# Designing a minibinder against 4a-hydroxytetrahydrobiopterin dehydratase

The target is 4a-hydroxytetrahydrobiopterin dehydratase from Alphaproteobacteria.

Target sequence: MLQQLAGWSFVEGEKIIERRYRFPDFAAALAFVNQVGALAESEGHHPDFSFGWGYVTLSLHTHSIGGLHENDFILAARIDALNASR

Starting binder: ESIFEVIAEEAKNALKALFEALEKAKKGSISKEEFMDIVEDEVSIITLLFYAFKRIKNSKKYKKEDEEAEKKLDAIMKAFKDFLEALEEFLKNQ

Co-folded model of the target and the binder:
Amino acid sequence: MLQQLAGWSFVEGEKIIERRYRFPDFAAALAFVNQVGALAESEGHHPDFSFGWGYVTLSLHTHSIGGLHENDFILAARIDALNASR
Amino acid sequence: ESIFEVIAEEAKNALKALFEALEKAKKGSISKEEFMDIVEDEVSIITLLFYAFKRIKNSKKYKKEDEEAEKKLDAIMKAFKDFLEALEEFLKNQ
């Protein structure tokens, strides 16, 4: 129970974590993408983005090891902190 | 500041937010919808930080200086389990 993620999901055989965020319109989704992008640049670790009207989907993994690293979970937590502060 | 200390501080902040939200929900100061939104986000944050901690602890990067932060994280995990029990009791009485 406590070992399951809330909000994020393990995907691709647990090699990736992914979360979809909802927004009222495209402008809000784009603003969130830009906030996440700035955070990713500052940390030197970057998610894959997919976004459109009312949504942003973020995917995280560490390519060099073909799976998940602690930095993936740390960045995901900081992204959720950005989301929570909205 | 070590990575474990960063994780511990962020986990502590999320846990504080959870207990504060529960107290507000018990008093009727926030809606059930607003309360559950806060719980979803803050539980997500704590859970992700515990996964990060587990990965580092199992790696060659774990150092002796990290033991104090680890004890802090263990205390936070225990308090988080207490929160989950309190949440279950609160929701059962709705």

All structures and binding effects described here are inferred by computation rather than measured.

## Glutamate 10 to lysine, methionine 77 to phenylalanine, leucine 84 to glutamate

The predicted effect of this candidate is strongly negative. In the starting binder, Glu10 on helix 1 forms a salt bridge with the target's Arg78. On helix 3, Met77 grazes the target's Leu2, and Leu84 makes no consistent contact. The mutant has no reliable binding pose. A lysine facing an arginine could be repelled, but the three mutations share the blame.

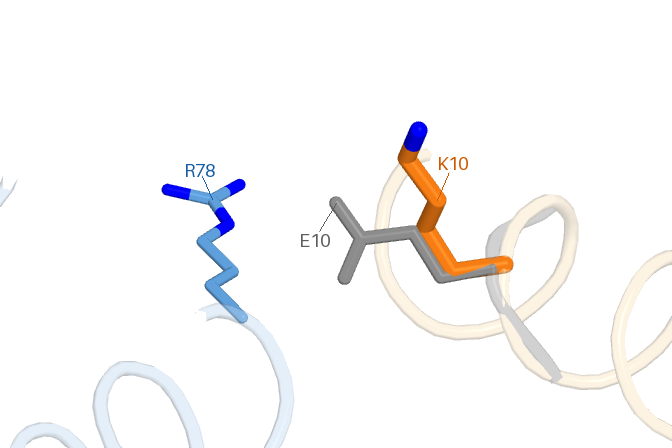
Glutamate 10 to lysine, overlaid on the earlier pose near the target's Arg78, with the old side chain gray, the new one orange and target residues blue. In every panel, a dashed line is a polar contact in that particular model; the text follows the consensus of the predictions, so the two can differ.

## Glutamate 10 to aspartate

Here the predicted effect is negative. Aspartate keeps the charge but is one carbon shorter, and the salt bridge to the target's Arg78 dwindles to a glancing touch. The binder's Val43 also loses its contact with the target's Ala6. Reach seems to matter as well as charge.

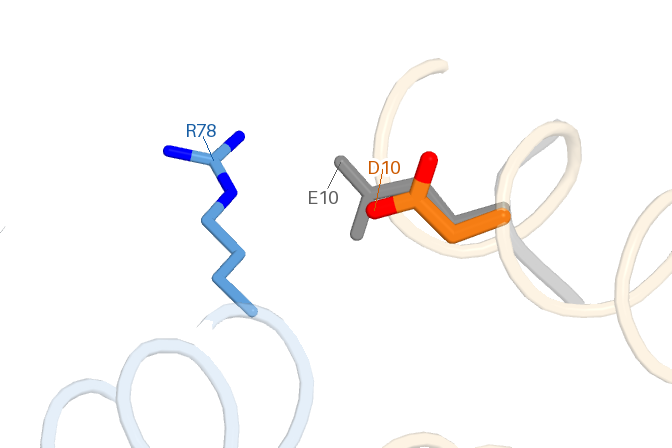
Glutamate 10 to aspartate, beside the target's Arg78.

## Glutamate 10 to arginine, aspartate 41 to serine, leucine 84 to isoleucine

This combination has a strongly negative predicted effect. Asp41, on the binder's helix 2, normally pairs with the target's Arg19, hydrogen-bonds to Asn83 and rests against Ala84. The candidate removes that acid and again puts a positive charge opposite the target's Arg78. No dependable pose emerges, so the individual contributions are unclear.

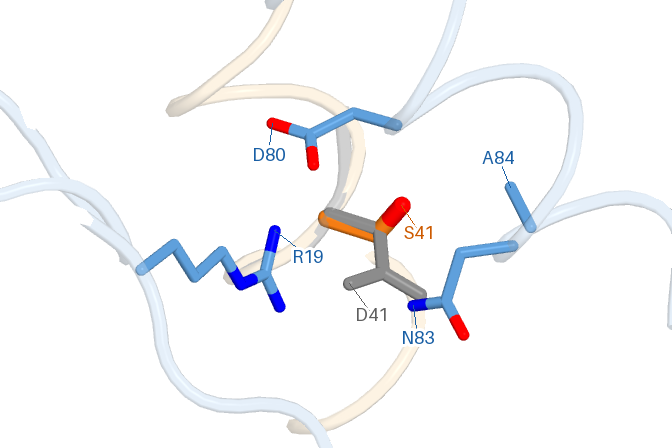
Aspartate 41 to serine, overlaid on the earlier pose with the target's Arg19, Asp80, Asn83 and Ala84.

## Glutamate 10 to arginine, isoleucine 45 to alanine, threonine 47 to alanine

The predicted effect is negative by a wide margin, with no trustworthy pose. On helix 2, Ile45 lies against the target's Asp80 and Ala81, and Thr47 against its Leu5. Alanines offer less surface for that packing. Every charge reversal at binder position 10 has fared badly, which is suggestive, though none came alone.

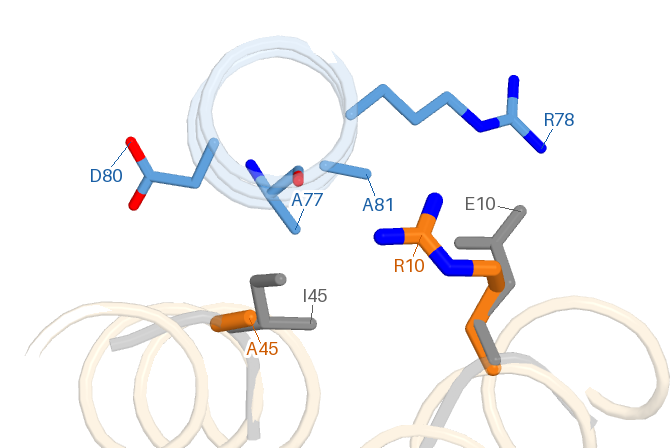
Glutamate 10 to arginine and isoleucine 45 to alanine, overlaid on the earlier pose with the target's Ala77, Arg78, Asp80 and Ala81.

## Phenylalanine 80 to leucine

The predicted effect is positive, and this candidate replaces the starting design as the incumbent. Neither side chain at this helix 3 position touches the target consistently, so the contacts do not explain the gain. The smaller leucine may fit better among the binder's own helices.

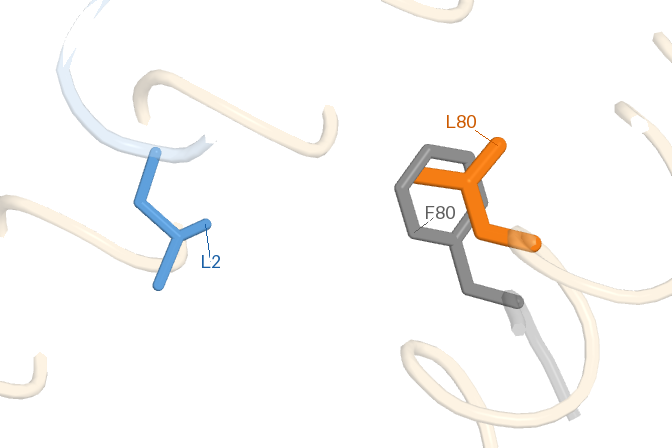
Phenylalanine 80 to leucine, near the target's Leu2.

## Leucine 48 to phenylalanine, alanine 52 to phenylalanine, leucine 84 to methionine

Against the new incumbent, the predicted effect is sharply negative. Along helix 2, Leu48 nestles against the target's Trp8, Ala76 and Ala77, while Ala52 meets its Ile74. The candidate finds no convincing pose. Two aromatic rings may overcrowd this close-fitting surface, although neither is tested separately from the other mutations.

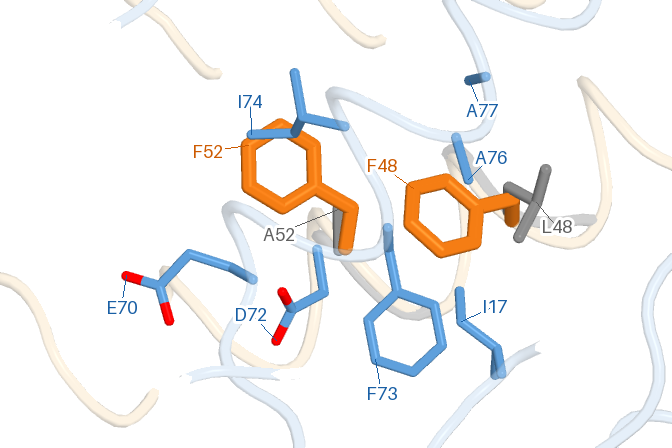
Leucine 48 and alanine 52 to phenylalanine, overlaid on the earlier pose with target residues including Phe73, Ile74, Ala76 and Ala77.

## Aspartate 41 to threonine

The predicted effect is essentially neutral, and the incumbent stays. Threonine gives up the salt bridge to the target's Arg19, the hydrogen bond to Asn83 and the contact with Ala84, leaning on the target's Asp80 instead. Those polar bonds apparently add little overall, perhaps because water competes for the same partners.

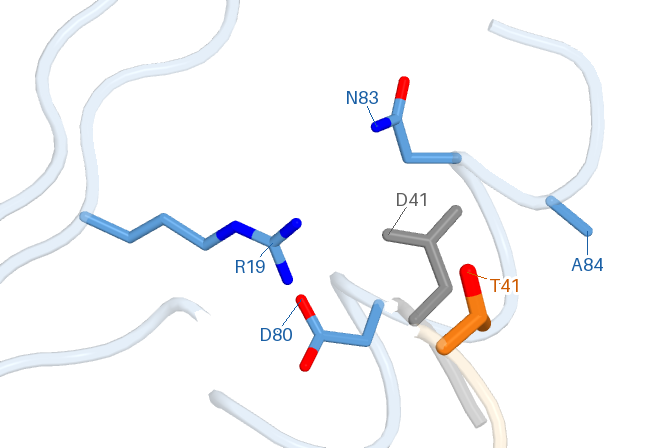
Aspartate 41 to threonine, with the target's Arg19, Asp80, Asn83 and Ala84.

## Valine 43 to glycine

This mutation's predicted effect is negative. Val43, on helix 2, sits against the target's Ala6, whereas glycine only brushes its Leu5. The binder's neighboring Ser44 also loses its hydrogen bond to the Ala6 backbone, and a new contact between binder Leu84 and target Leu5 does not compensate. Glycine removes packing surface and may also loosen the helix.

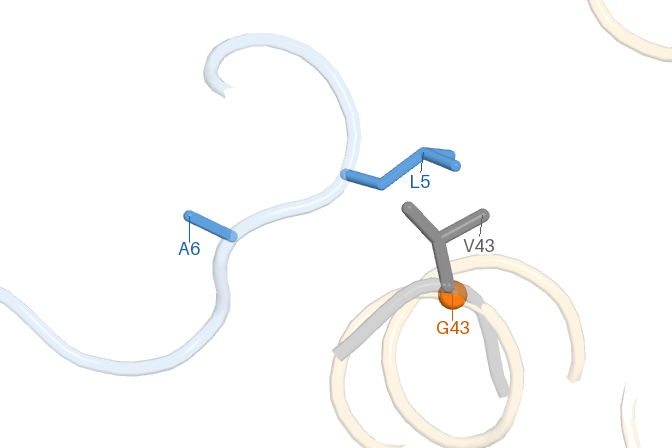
Valine 43 to glycine, beside the target's Leu5 and Ala6.

## Arginine 55 to methionine

A positive predicted effect makes this candidate the incumbent. Arg55, farther along helix 2, hydrogen-bonds to the backbone of the target's Leu68 and lies against Leu68, Glu70 and Phe73. Methionine gives up that bond and settles against the target's His69, Glu70 and Phe73. The site seems to value a long, flexible, nonpolar chain, which can cover the phenylalanine without the cost of partly burying a charge.

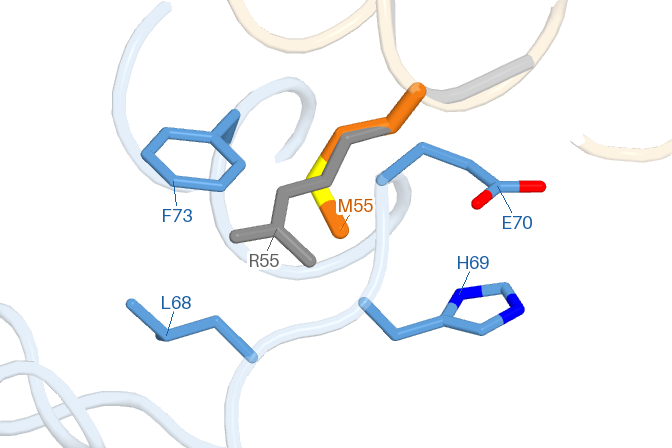
Arginine 55 to methionine, among the target's Leu68, His69, Glu70 and Phe73.

## Isoleucine 45 to valine, threonine 47 to asparagine, leucine 48 to methionine

Together, these helix 2 mutations have a positive predicted effect, and all three carry forward. Val45 keeps isoleucine's contacts with the target's Ala77, Asp80 and Ala81. Thr47 rests on the target's Leu2 in the previous incumbent, while Asn47 only skims Leu2 and Ala6. Met48 retains leucine's hold on the target's Trp8, Phe73, Ala76 and Ala77, but lets go of Leu5.

Elsewhere, the binder's Asp41, Glu42 and Ser44 gain packing against the target's Asn83, Ala84 and Asp80, respectively. The binder's Glu40, Val43 and Tyr51 lose contacts with the target's Gly7, Ala6 and Leu5. This suggests that the binder settles a little differently against the target's helix, though no single mutation can take the credit.

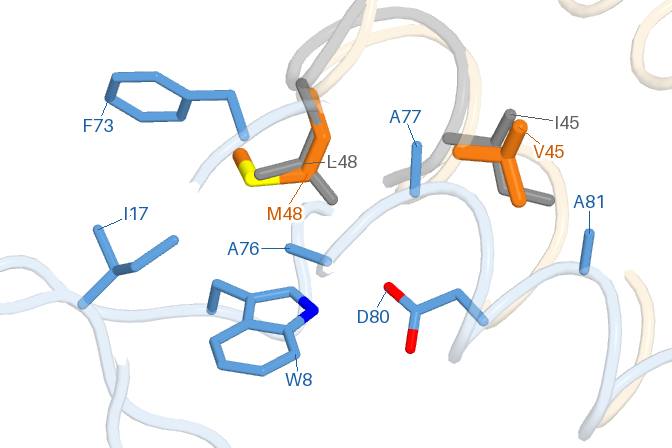
Leucine 48 to methionine and isoleucine 45 to valine, with target residues including Trp8, Phe73, Ala76, Ala77, Asp80 and Ala81.

## Methionine 48 to asparagine

The predicted effect is negative. Asparagine still meets the target's Phe73, Ala76 and Ala77 but no longer reaches Trp8, and the binder's Met55 loses a contact it had picked up with the target's Leu68. A short, polar amide is probably a poor match for this largely hydrophobic pocket.

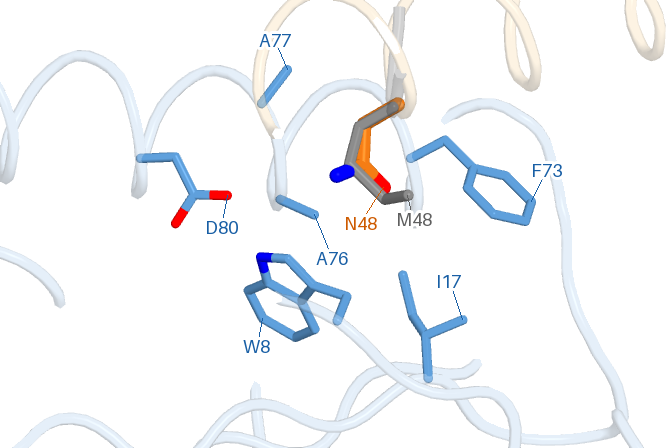
Methionine 48 to asparagine, with target residues including Trp8, Phe73, Ala76 and Ala77.

## Tyrosine 51 to arginine

For this single mutation, the predicted effect is strongly negative. Tyr51, on helix 2, sets its ring against the target's Phe10 and Phe73. With arginine there, no reliable pose remains. A flexible, charged chain presumably cannot replace the broad aromatic surface that these phenylalanines pack against.

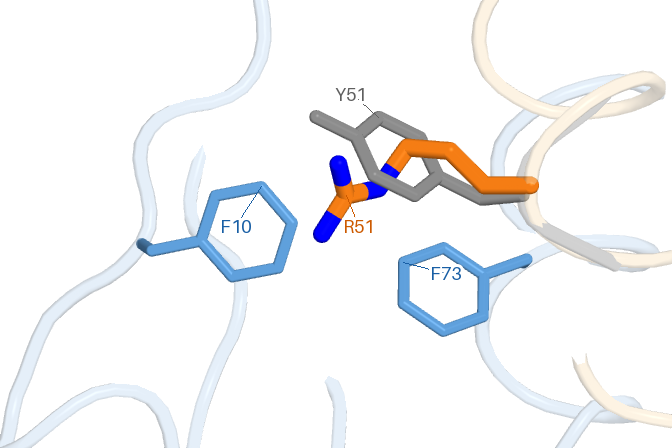
Tyrosine 51 to arginine, overlaid on the earlier pose with the target's Phe10 and Phe73.

## Aspartate 41 to tyrosine, isoleucine 56 to valine, leucine 80 to methionine

The predicted effect is heavily negative, and the pose becomes uncertain. In the incumbent, Asp41 lies close to the target's Arg19, Asp80, Asn83 and Ala84. Ile56, on helix 2, touches the target's Glu70, and Leu80 now reaches its Leu2. Threonine was tolerated at position 41, so tyrosine's bulk is a likelier problem than the lost charge, but either accompanying mutation could also be responsible.

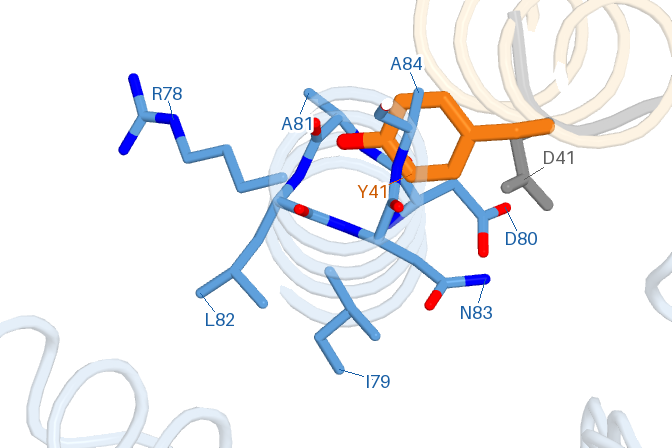
Aspartate 41 to tyrosine, overlaid on the earlier pose with target residues including Asp80, Asn83 and Ala84.

## Leucine 84 to serine

This candidate's predicted effect is about neutral, leaving the incumbent in place. Leu84 on helix 3 now contacts the target's Met1 and Leu2, and serine keeps only Leu2. Meanwhile the binder's Leu87 and Glu88 pick up Met1, and its Val43 picks up Leu2. The target's N-terminal loop may be adaptable enough to find other partners.

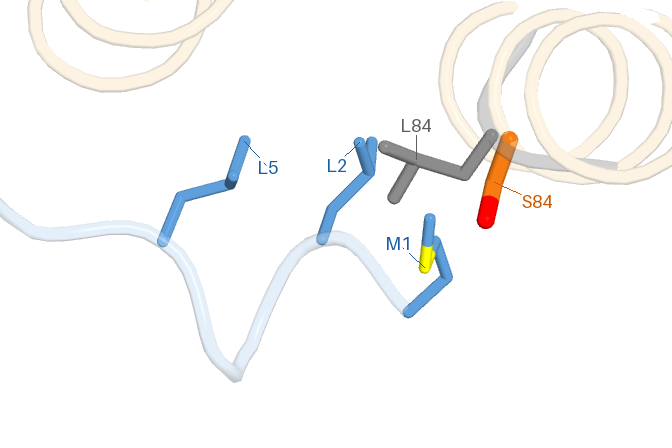
Leucine 84 to serine, near the target's Met1, Leu2 and Leu5.

## Leucine 84 to isoleucine

The predicted effect is again negligible, and leucine stays. Isoleucine keeps the target's Leu2 and loses Met1, while the binder's Glu40 gains a salt bridge with the target's Arg19. Position 84 appears permissive, which hints that the other mutations were the trouble in the earlier combination containing this isoleucine.

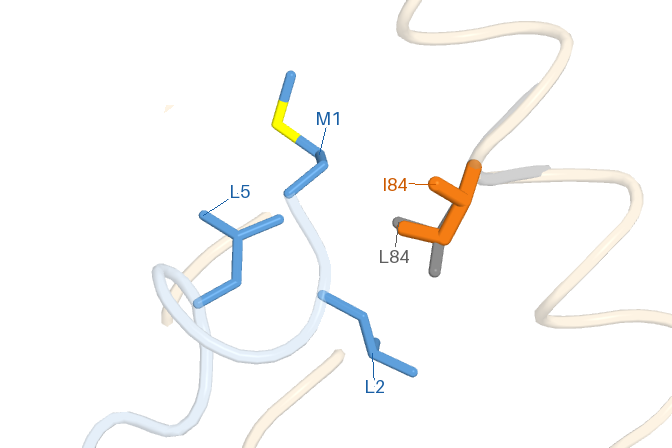
Leucine 84 to isoleucine, near the target's Met1, Leu2 and Leu5.

## Valine 43 to leucine

The predicted effect is strongly negative. The incumbent's Val43 rests against the target's Leu5, but leucine makes no lasting contact with the target. Since glycine also did worse, the position seems to need a compact side chain, large enough to touch the target's loop without disturbing the fit.

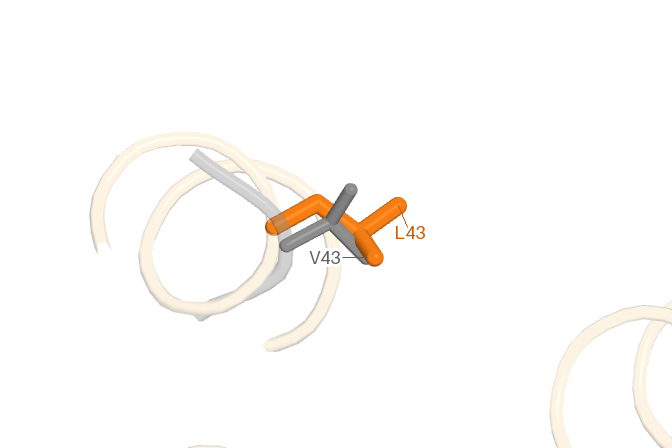
Valine 43 to leucine, with the old binder overlaid on the new pose and no target residue near enough to draw.

## Tyrosine 51 to valine

A large negative effect is predicted, with no dependable pose. Valine is hydrophobic but probably too short to span the target's Phe10 and Phe73 as tyrosine does. Taken with the arginine result, this points to the ring itself: neither length nor nonpolar character seems sufficient alone.

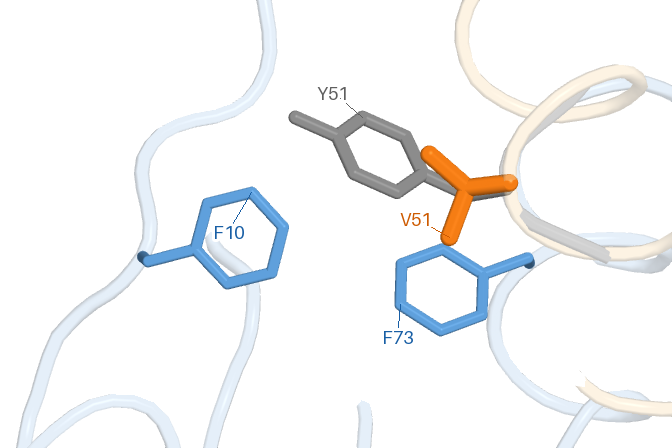
Tyrosine 51 to valine, overlaid on the earlier pose with the target's Phe10 and Phe73.

## What the target wants

The best design carries five mutations: isoleucine 45 to valine, threonine 47 to asparagine, leucine 48 to methionine, arginine 55 to methionine and phenylalanine 80 to leucine. Its predicted binding is far better than the starting design's, and its interface is modelled with confidence.

Final binder: ESIFEVIAEEAKNALKALFEALEKAKKGSISKEEFMDIVEDEVSVINMLFYAFKMIKNSKKYKKEDEEAEKKLDAIMKALKDFLEALEEFLKNQ

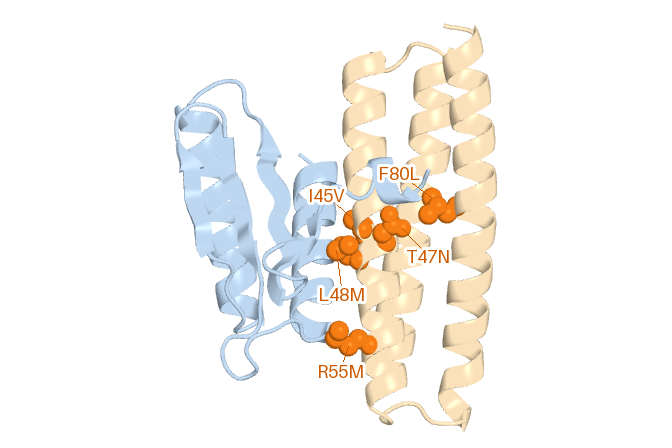
The final complex, with the target pale blue, the binder pale orange and side chains that differ from the start as orange spheres.

The predictions favor a closely fitted, mostly nonpolar face on binder helix 2. They call for an aromatic ring at position 51 against the target's Phe10 and Phe73, a hydrophobic chain such as methionine at 48 reaching its Trp8, and methionine over arginine at 55 beside its Phe73. Compact residues appear to suit the surrounding positions: valine at 43 by the target's Leu5, valine at 45 by its Ala77 and Ala81, and alanine at 52 by its Ile74. Only the first of these was tested alone.

Among the polar contacts, the predictions favor glutamate at binder position 10, long enough to pair with the target's Arg78. The binder's Ser44 hydrogen-bonds to the target's Ala6 and Asp80, and its Lys61 pairs with Glu70, but neither was varied. Leucine is preferred to phenylalanine at binder position 80, while 41 tolerates threonine and 84 tolerates serine or isoleucine.

The predictions disfavor losing the ring at 51, placing a short polar residue at 48, moving to glycine or leucine at 43, and shortening the acid at 10. On the weaker evidence of combined mutations, they also argue against a positive charge at 10 and bulky aromatics at 41, 48 or 52.